# Side-chain changes in a minibinder against a ribonuclease P protein

An arginine on one strand of the target stands out in this site, meeting both the binder's N-terminal loop and its third helix. The target is the ribonuclease P protein component from Candidatus Magasanikbacteria, and the binder has 84 residues. Every structure and effect reported here rests on prediction, not measurement.

Target sequence: MLKKTHRLRKSKDYKRLVQNSRSYRFGALSVRVKPNQKNITRVGVVAGIAISKKAVVRNRVRRQLQEIMRLFLKEEKVRQGFDIMVRPDARAISLSYDKLRETLGNILQKVGVYAN

Starting binder: HNELGLEGRISKEEFLREAKEALNFFKKAARERSKNVEELDKEMEKLVKMLIELVEENGSWDLFVMAILQTMLEELMDDYFASQ

Modelled complex:
């Protein structure tokens, strides 16, 4: 879904975000954002068991958010040079794709990484 | 000015309780897939310890970090069984 170069997975990258960023919430989503020293934005989605104890449900919401971010990156709606972690809560399960997209766009805009 | 809602902080005690509960959840899930998961259990414990130490140094006990912990535990389990 996301290109390998746009994925945030190394434990070192998680550690940097925990140490050096704040978590911002808008509706059923929250994000952590940090400038990186690269010319490319990397994205990770963190979906804990509080969203659902069923892995298939967590994976569905994870894939939806990954696809939204892929399209935002493809359409150049997200500035390059940031590490972005996205966290859904349980309310995200019942949201449509369009509502998730709207919510994620709004929070990225408010944290200053949405291009236009 | 637009104000963003900050992710809710929780007490250290609540964070540690939830971290232990998550660890036990994923250990149980791993045992349901295989009898031979002792190394995975050790790696999960190491991960939880590392994140607790990181958050304790930072003082930021919050739900986003809890979600990171749980997602990393799940990825550890998935990677372990993908290599079997």
């Amino acid at each position: 879904m996301l290109k390998k170069t746009h994925r945030l997975r190394k434990s070192k990258d998680y550690k940097r975000l925990v140490q050096n960023s704040r978590s911002y919430r808008f509706g059923a989503l929250s994000v952590r954002v940090k400038p990186n020293q690269k010319n490319i934005t990397r994205v990770g989605v963190v979906a804990g068991i509080a969203i659902s104890k069923k892995a298939v449900v967590r994976n569905r919401v994870r894939r939806q958010l990954q696809e939204i971010m892929r399209l935002f990156l493809k359409e150049e709606k997200v500035r390059q040079g940031f590490d972005i972690m996205v966290r859904p809560d349980a309310r995200a399960i019942s949201l449509s794709y369009d509502k998730l997209r709207e919510t994620l766009g709004n929070i990225l805009q408010k944290v200053g990484v949405y291009a236009n | 000015h637009n104000e963003l809602g900050l992710e809710g902080r929780i007490s250290k005690e609540e964070f540690l309780r939830e971290a232990k509960e998550a660890l036990n959840f994923f250990k149980k899930a791993a045992r349901e897939r295989s009898k031979n998961v002792e190394e995975l259990d050790k790696e999960m414990e190491k991960l939880v310890k590392m994140l607790i130490e990181l958050v304790e140094e930072n003082g930021s006990w919050d739900l986003f970090v809890m979600a990171i912990l749980q997602t990393m535990l799940e990825e550890l389990m998935d990677d372990y069984f993908a290599s079997q």

Each round is compared with the parent sequence, meaning the best design up to that point.

## Round 1: L4G/Q70E

L4G/Q70E sharply reduces predicted binding. In the parent sequence, Leu4 rests against target Tyr24, Lys110 and Val111, while Gln70 hydrogen-bonds to the backbone of target Ile49. Glycine removes the nonpolar side chain, and glutamate lacks the amide donor. The variant cannot be placed reliably, so either loss could be responsible.

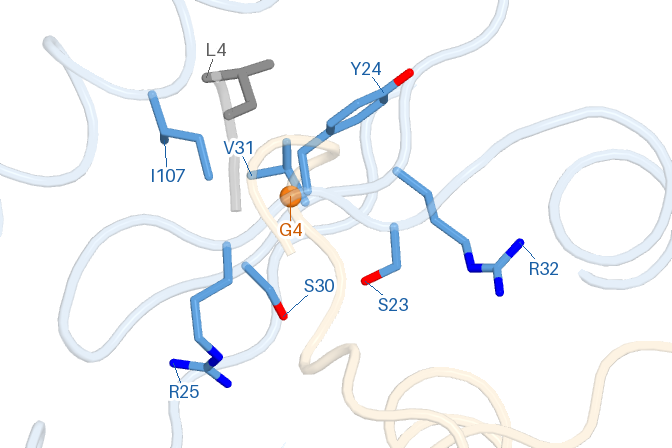
L4G is overlaid on the parent pose, with the old residue gray, the new one orange and target residues, including Tyr24 and Ile107, blue. Throughout, dashed lines are the polar contacts of just the one model drawn; the text goes by what most predictions agree on, which may be fewer bonds.

## Round 2: L54F/E74F/E75K

The predicted effect of L54F/E74F/E75K is strongly negative. Binder Phe54 keeps the leucine's partners, but Phe74 trades salt bridges with target Arg58 and Arg62 for contact with Ala55. Binder Lys75 grazes target Arg9. Removing acids beside this basic surface is a plausible cause.

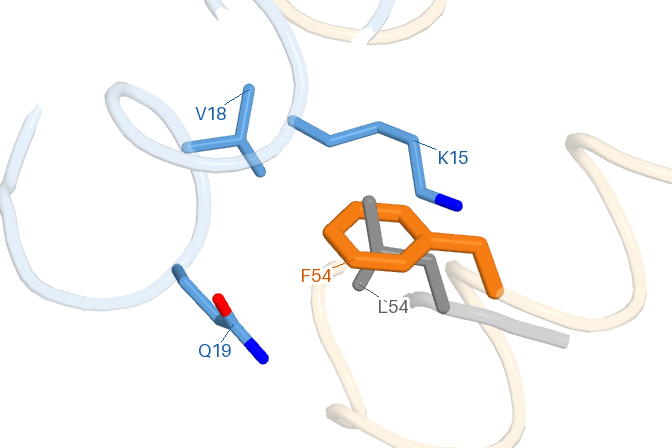
L54F is shown with target Lys15, Val18 and Gln19.

## Round 3: L4F/M50D/F64Q

L4F/M50D/F64Q ranks far worse. Binder Phe64 lies across the target's strands, whereas Gln64 hydrogen-bonds to Ser23 but loses Ser30, Val31, Val46 and Val86. Binder Phe4 retains only target Lys110, and Asp50 scarcely reaches target Lys15. Lost aromatic packing may dominate, although no change is isolated.

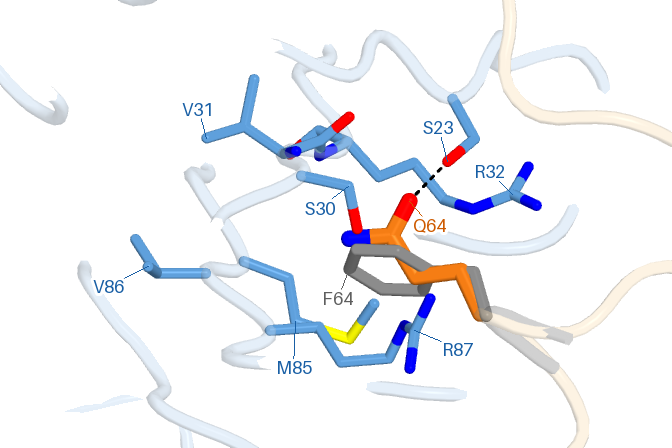
F64Q appears among target residues including Ser23, Arg32, Met85 and Arg87.

## Round 4: L54H/E74D/E75S

With L54H/E74D/E75S, predicted binding is greatly reduced. Binder His54 keeps target Lys15 but loses Val18 and Gln19. The shorter Asp74 preserves the salt bridges, and Ser75 makes no lasting contact. Farther away, binder Leu6 loses its packing and Glu7 its backbone bond to target Ser23, so the cost may be spread across the interface.

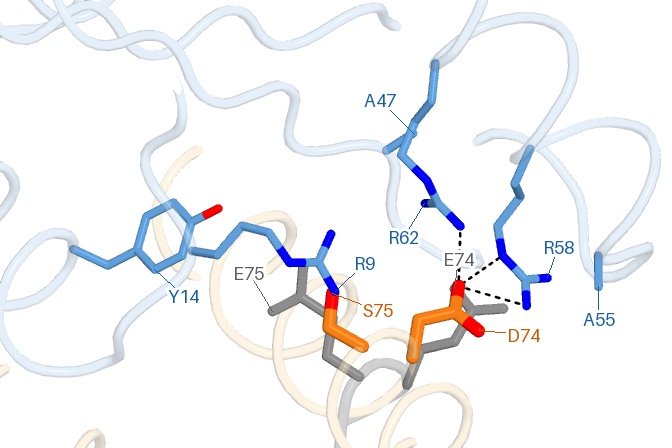
E74D/E75S is drawn with target Arg9, Tyr14, Arg58 and Arg62.

## Round 5: L54F/D62H

L54F/D62H has a negative predicted effect. Binder Phe54 again meets target Lys15, Val18 and Gln19, but His62 gives up the aspartate's salt bridge to target Arg32. The binder's N-terminal loop also loses contacts. These losses seem to outweigh a new hydrogen bond from binder Asn58 to target Gln19.

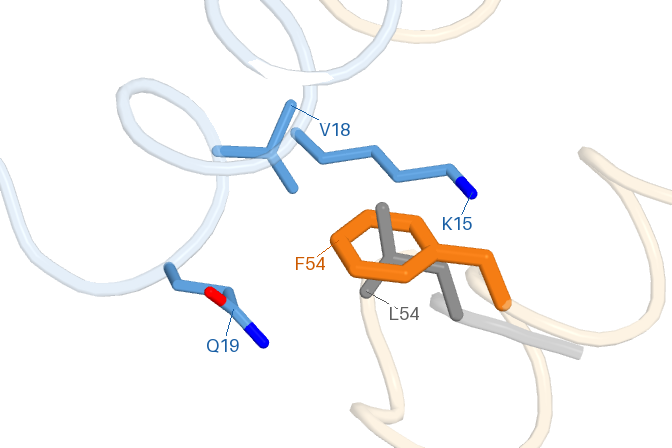
Target Lys15, Val18 and Gln19 accompany L54F.

## Round 6: L4G/L6V/E7Q

The L4G/L6V/E7Q variant ranks much worse. In the parent sequence, Leu4 and Leu6 both touch target Tyr24, and Glu7 pairs with target Arg25 and Arg87. The changes trim the loop's nonpolar surface and neutralize that acid, probably loosening its hold, though no dependable complex is available to check this.

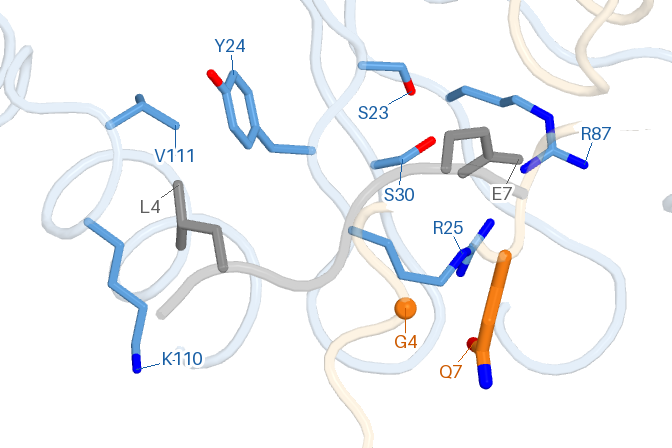
L4G/E7Q is superimposed on the parent pose with target Tyr24, Arg25 and Arg87.

## Round 7: L63V/M72R

Predicted binding is heavily reduced by L63V/M72R. Binder Val63 gains contact with target Val46. However, the packing of binder Met72 against target Ser11 and Tyr14 gives way to an arginine near target Arg9, suggesting charge repulsion. Binder Met50 also leaves target Lys15.

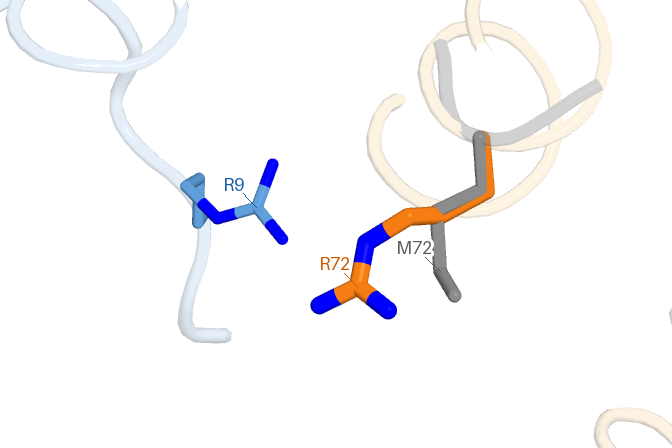
M72R is shown with target Arg9, with the old binder overlaid on the new pose.

## Round 8: E7M/A67V/Q70E

For E7M/A67V/Q70E, the predicted effect is large and negative. Methionine cannot form binder Glu7's salt bridges, valine adds bulk where Ala67 meets target Val46 and Arg87, and the Gln70 amide is again removed. The model finds no trustworthy placement, leaving these explanations unresolved.

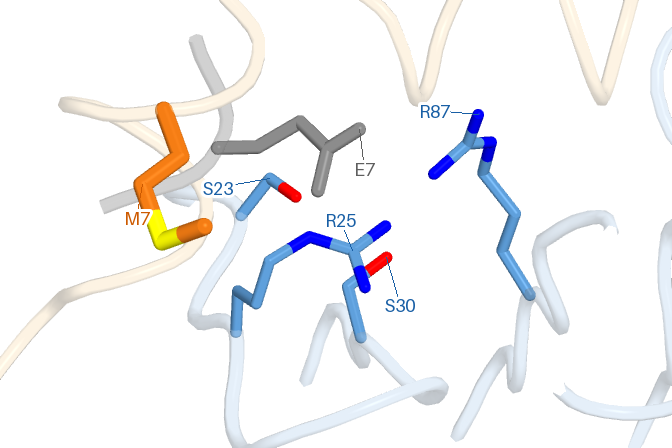
E7M is laid over the parent pose with target Ser23, Arg25, Ser30 and Arg87.

## Round 9: L4F/G5I/A67D

L4F/G5I/A67D improves predicted binding, and the variant becomes the parent sequence. Binder Phe4 keeps the leucine's contacts and adds target Ile107, while Ile5 preserves the backbone hydrogen bond to target Arg25. Binder Asp67 stays against target Val46 and Arg87 and now forms a salt bridge with that arginine. Both fuller nonpolar packing and charge pairing may contribute.

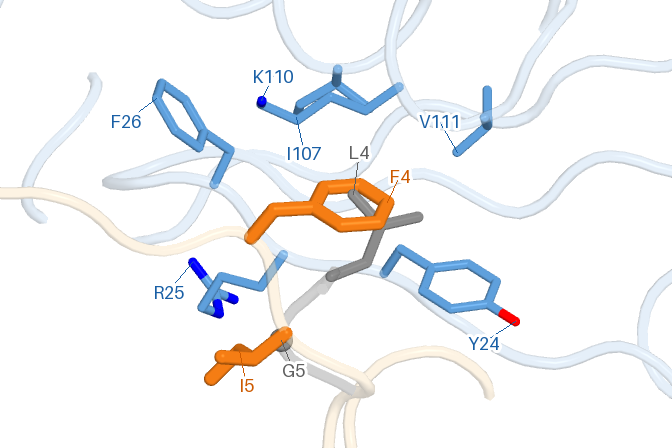
L4F/G5I appears with target Tyr24, Arg25, Ile107 and Val111.

## Round 10: F25W/N58D/D67I

F25W/N58D/D67I ranks far worse than the new parent sequence. Isoleucine cannot pair with target Arg87, tryptophan enlarges the ring facing target Ile49 and Lys53, and aspartate adds charge at a position touching target Gln19. The variant's placement is uncertain, so the missing salt bridge is only one candidate cause.

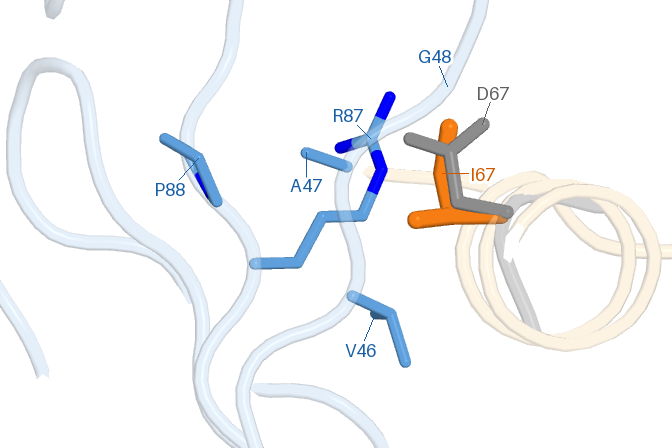
D67I is overlaid on the parent pose with target Val46, Gly48 and Arg87.

## Round 11: E3D/D62K/D67S

E3D/D62K/D67S greatly reduces predicted binding. Binder Glu3 is peripheral, but Asp62 and Asp67 pair with target Arg32 and Arg87, respectively. Reversing one charge and removing the other probably suits these arginines poorly, although no reliable arrangement emerges.

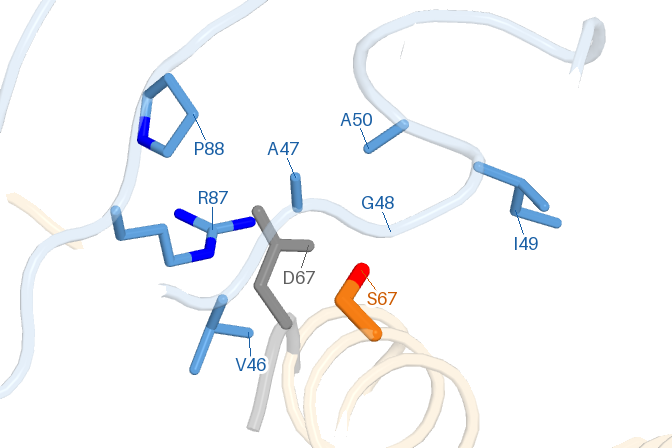
D67S is drawn with target Val46, Gly48 and Arg87.

## Round 12: E3G/F4G/D67A

A strongly negative predicted effect follows E3G/F4G/D67A. Binder Gly3 remains peripheral, and Gly4 only brushes target Tyr24 where the ring covered a nonpolar patch. Binder Ala67 still touches target Val46 and Arg87, without the salt bridge. Consecutive glycines may also make the loop too flexible.

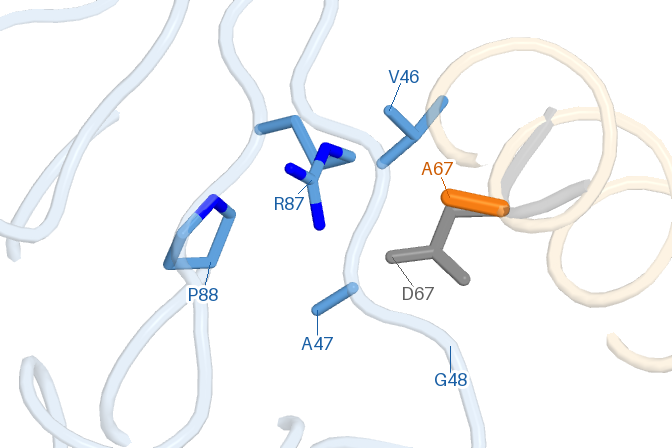
Target Val46, Arg87 and Pro88 are shown with D67A.

## Round 13: I5G/L6E

With I5G/L6E, the design ranks much worse. The backbone bond at binder position 5 moves from target Arg25 to Ser23, and binder Glu7 loses its own backbone bond to that serine. Binder Glu6 lacks the leucine's packing against target Arg22 and Tyr24. The loop appears to slip out of register along the strand.

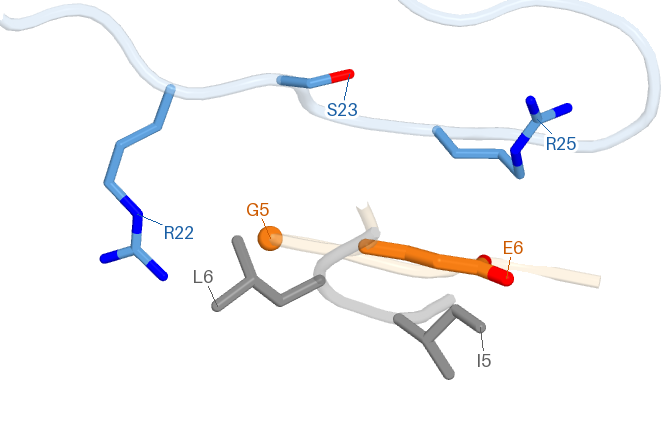
I5G/L6E is shown with target Arg22, Ser23 and Arg25, with the old binder superimposed on the new pose.

## Round 14: S60W/I68L/E74R

Predicted binding is reduced by S60W/I68L/E74R. Binder Trp60 reaches target Arg22, while Leu68 keeps target Tyr14 and Val46 but loses Val18. Binder Arg74 replaces the glutamate's salt bridges with a positive charge near target Arg62, a likely penalty.

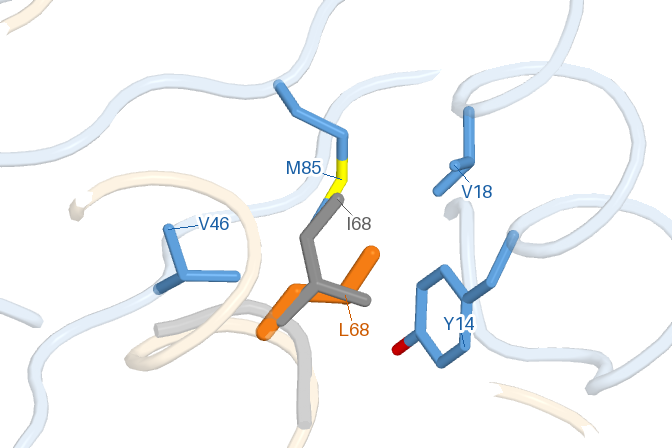
I68L appears with target Tyr14, Val18, Val46 and Met85.

## Round 15: S60E/I68M

The predicted effect of S60E/I68M is positive, and both changes enter the parent sequence. Binder Met68 retains target Tyr14, Val18 and Val46 and adds Leu17, perhaps because its flexible chain reaches farther. Binder Glu60 has no stable partner, where serine skimmed Val18. Nearby, binder Leu54 and Glu57 gain hydrogen bonds to target Gln19, and Asn58 to target Asn20, while Leu54 and Val65 leave Val18. Neither change can be credited alone.

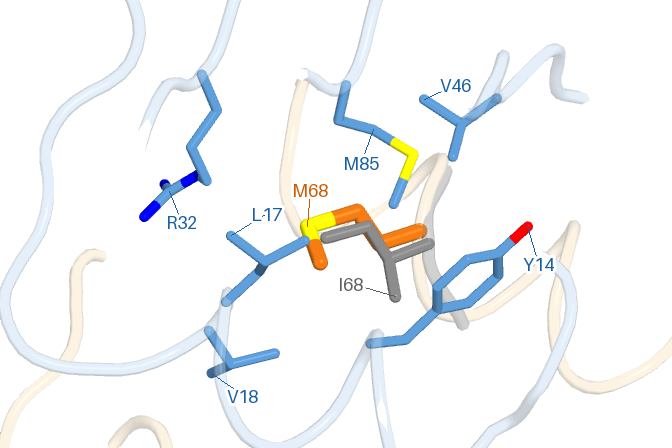
I68M is drawn with target Tyr14, Leu17, Val18 and Val46.

## Round 16: L6E/L63P/E75N

L6E/L63P/E75N leaves predicted binding essentially unchanged, and the parent sequence is retained. Binder Glu6 keeps the packing against target Arg22 and Tyr24 and adds a salt bridge to Arg22, so this change need not displace the loop. Binder Pro63 loses a backbone hydrogen bond to target Arg87, and Asn75 loses contact with target Tyr14. Gains and losses may cancel.

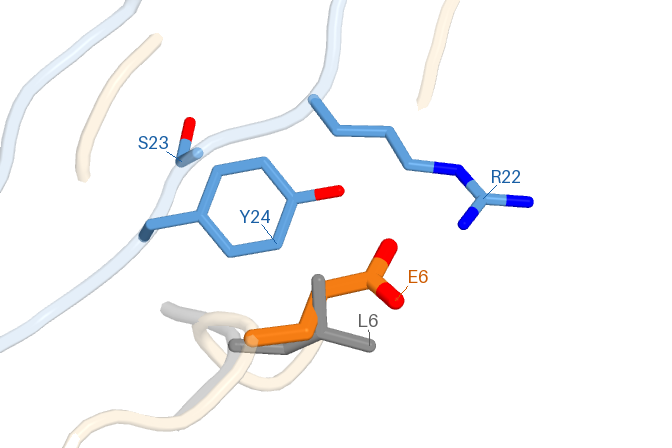
L6E is shown with target Arg22, Ser23 and Tyr24.

## Final design: L4F/G5I/S60E/A67D/I68M

The best design combines the changes from rounds 9 and 15. It ranks far better than the start, with a confidently predicted interface.

Final binder: HNEFILEGRISKEEFLREAKEALNFFKKAARERSKNVEELDKEMEKLVKMLIELVEENGEWDLFVMDMLQTMLEELMDDYFASQ

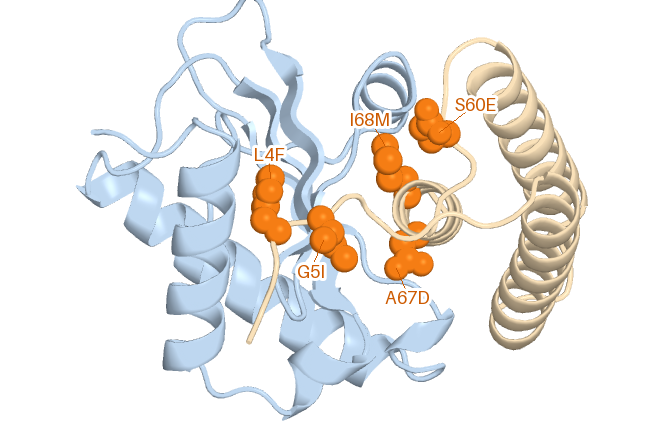
The whole complex shows the target in pale blue and the binder in pale orange, with side chains that differ from the start as orange spheres.

## What the target wants from a binder

The predictions favor acids facing the target's arginines: binder Glu7 at Arg25 and Arg87, Asp62 at Arg32, Asp67 at Arg87, and Glu74 at Arg58 and Arg62. They also favor substantial nonpolar side chains, with binder Phe4 at target Tyr24 and Ile107, Phe64 across the strands, and Met68 and Met72 beside target Tyr14. Backbone pairing at binder positions 5 and 7 and the Gln70 amide complete the modelled interface, while position 6 can accept glutamate when the loop stays in register.

Because the changes come in groups, these preferences are inferred. The predictions argue against glycine at binder position 4, a polar replacement for Phe64, removal of the acids at 7, 62, 67 or 74, and positive charge at 62, 72 or 74.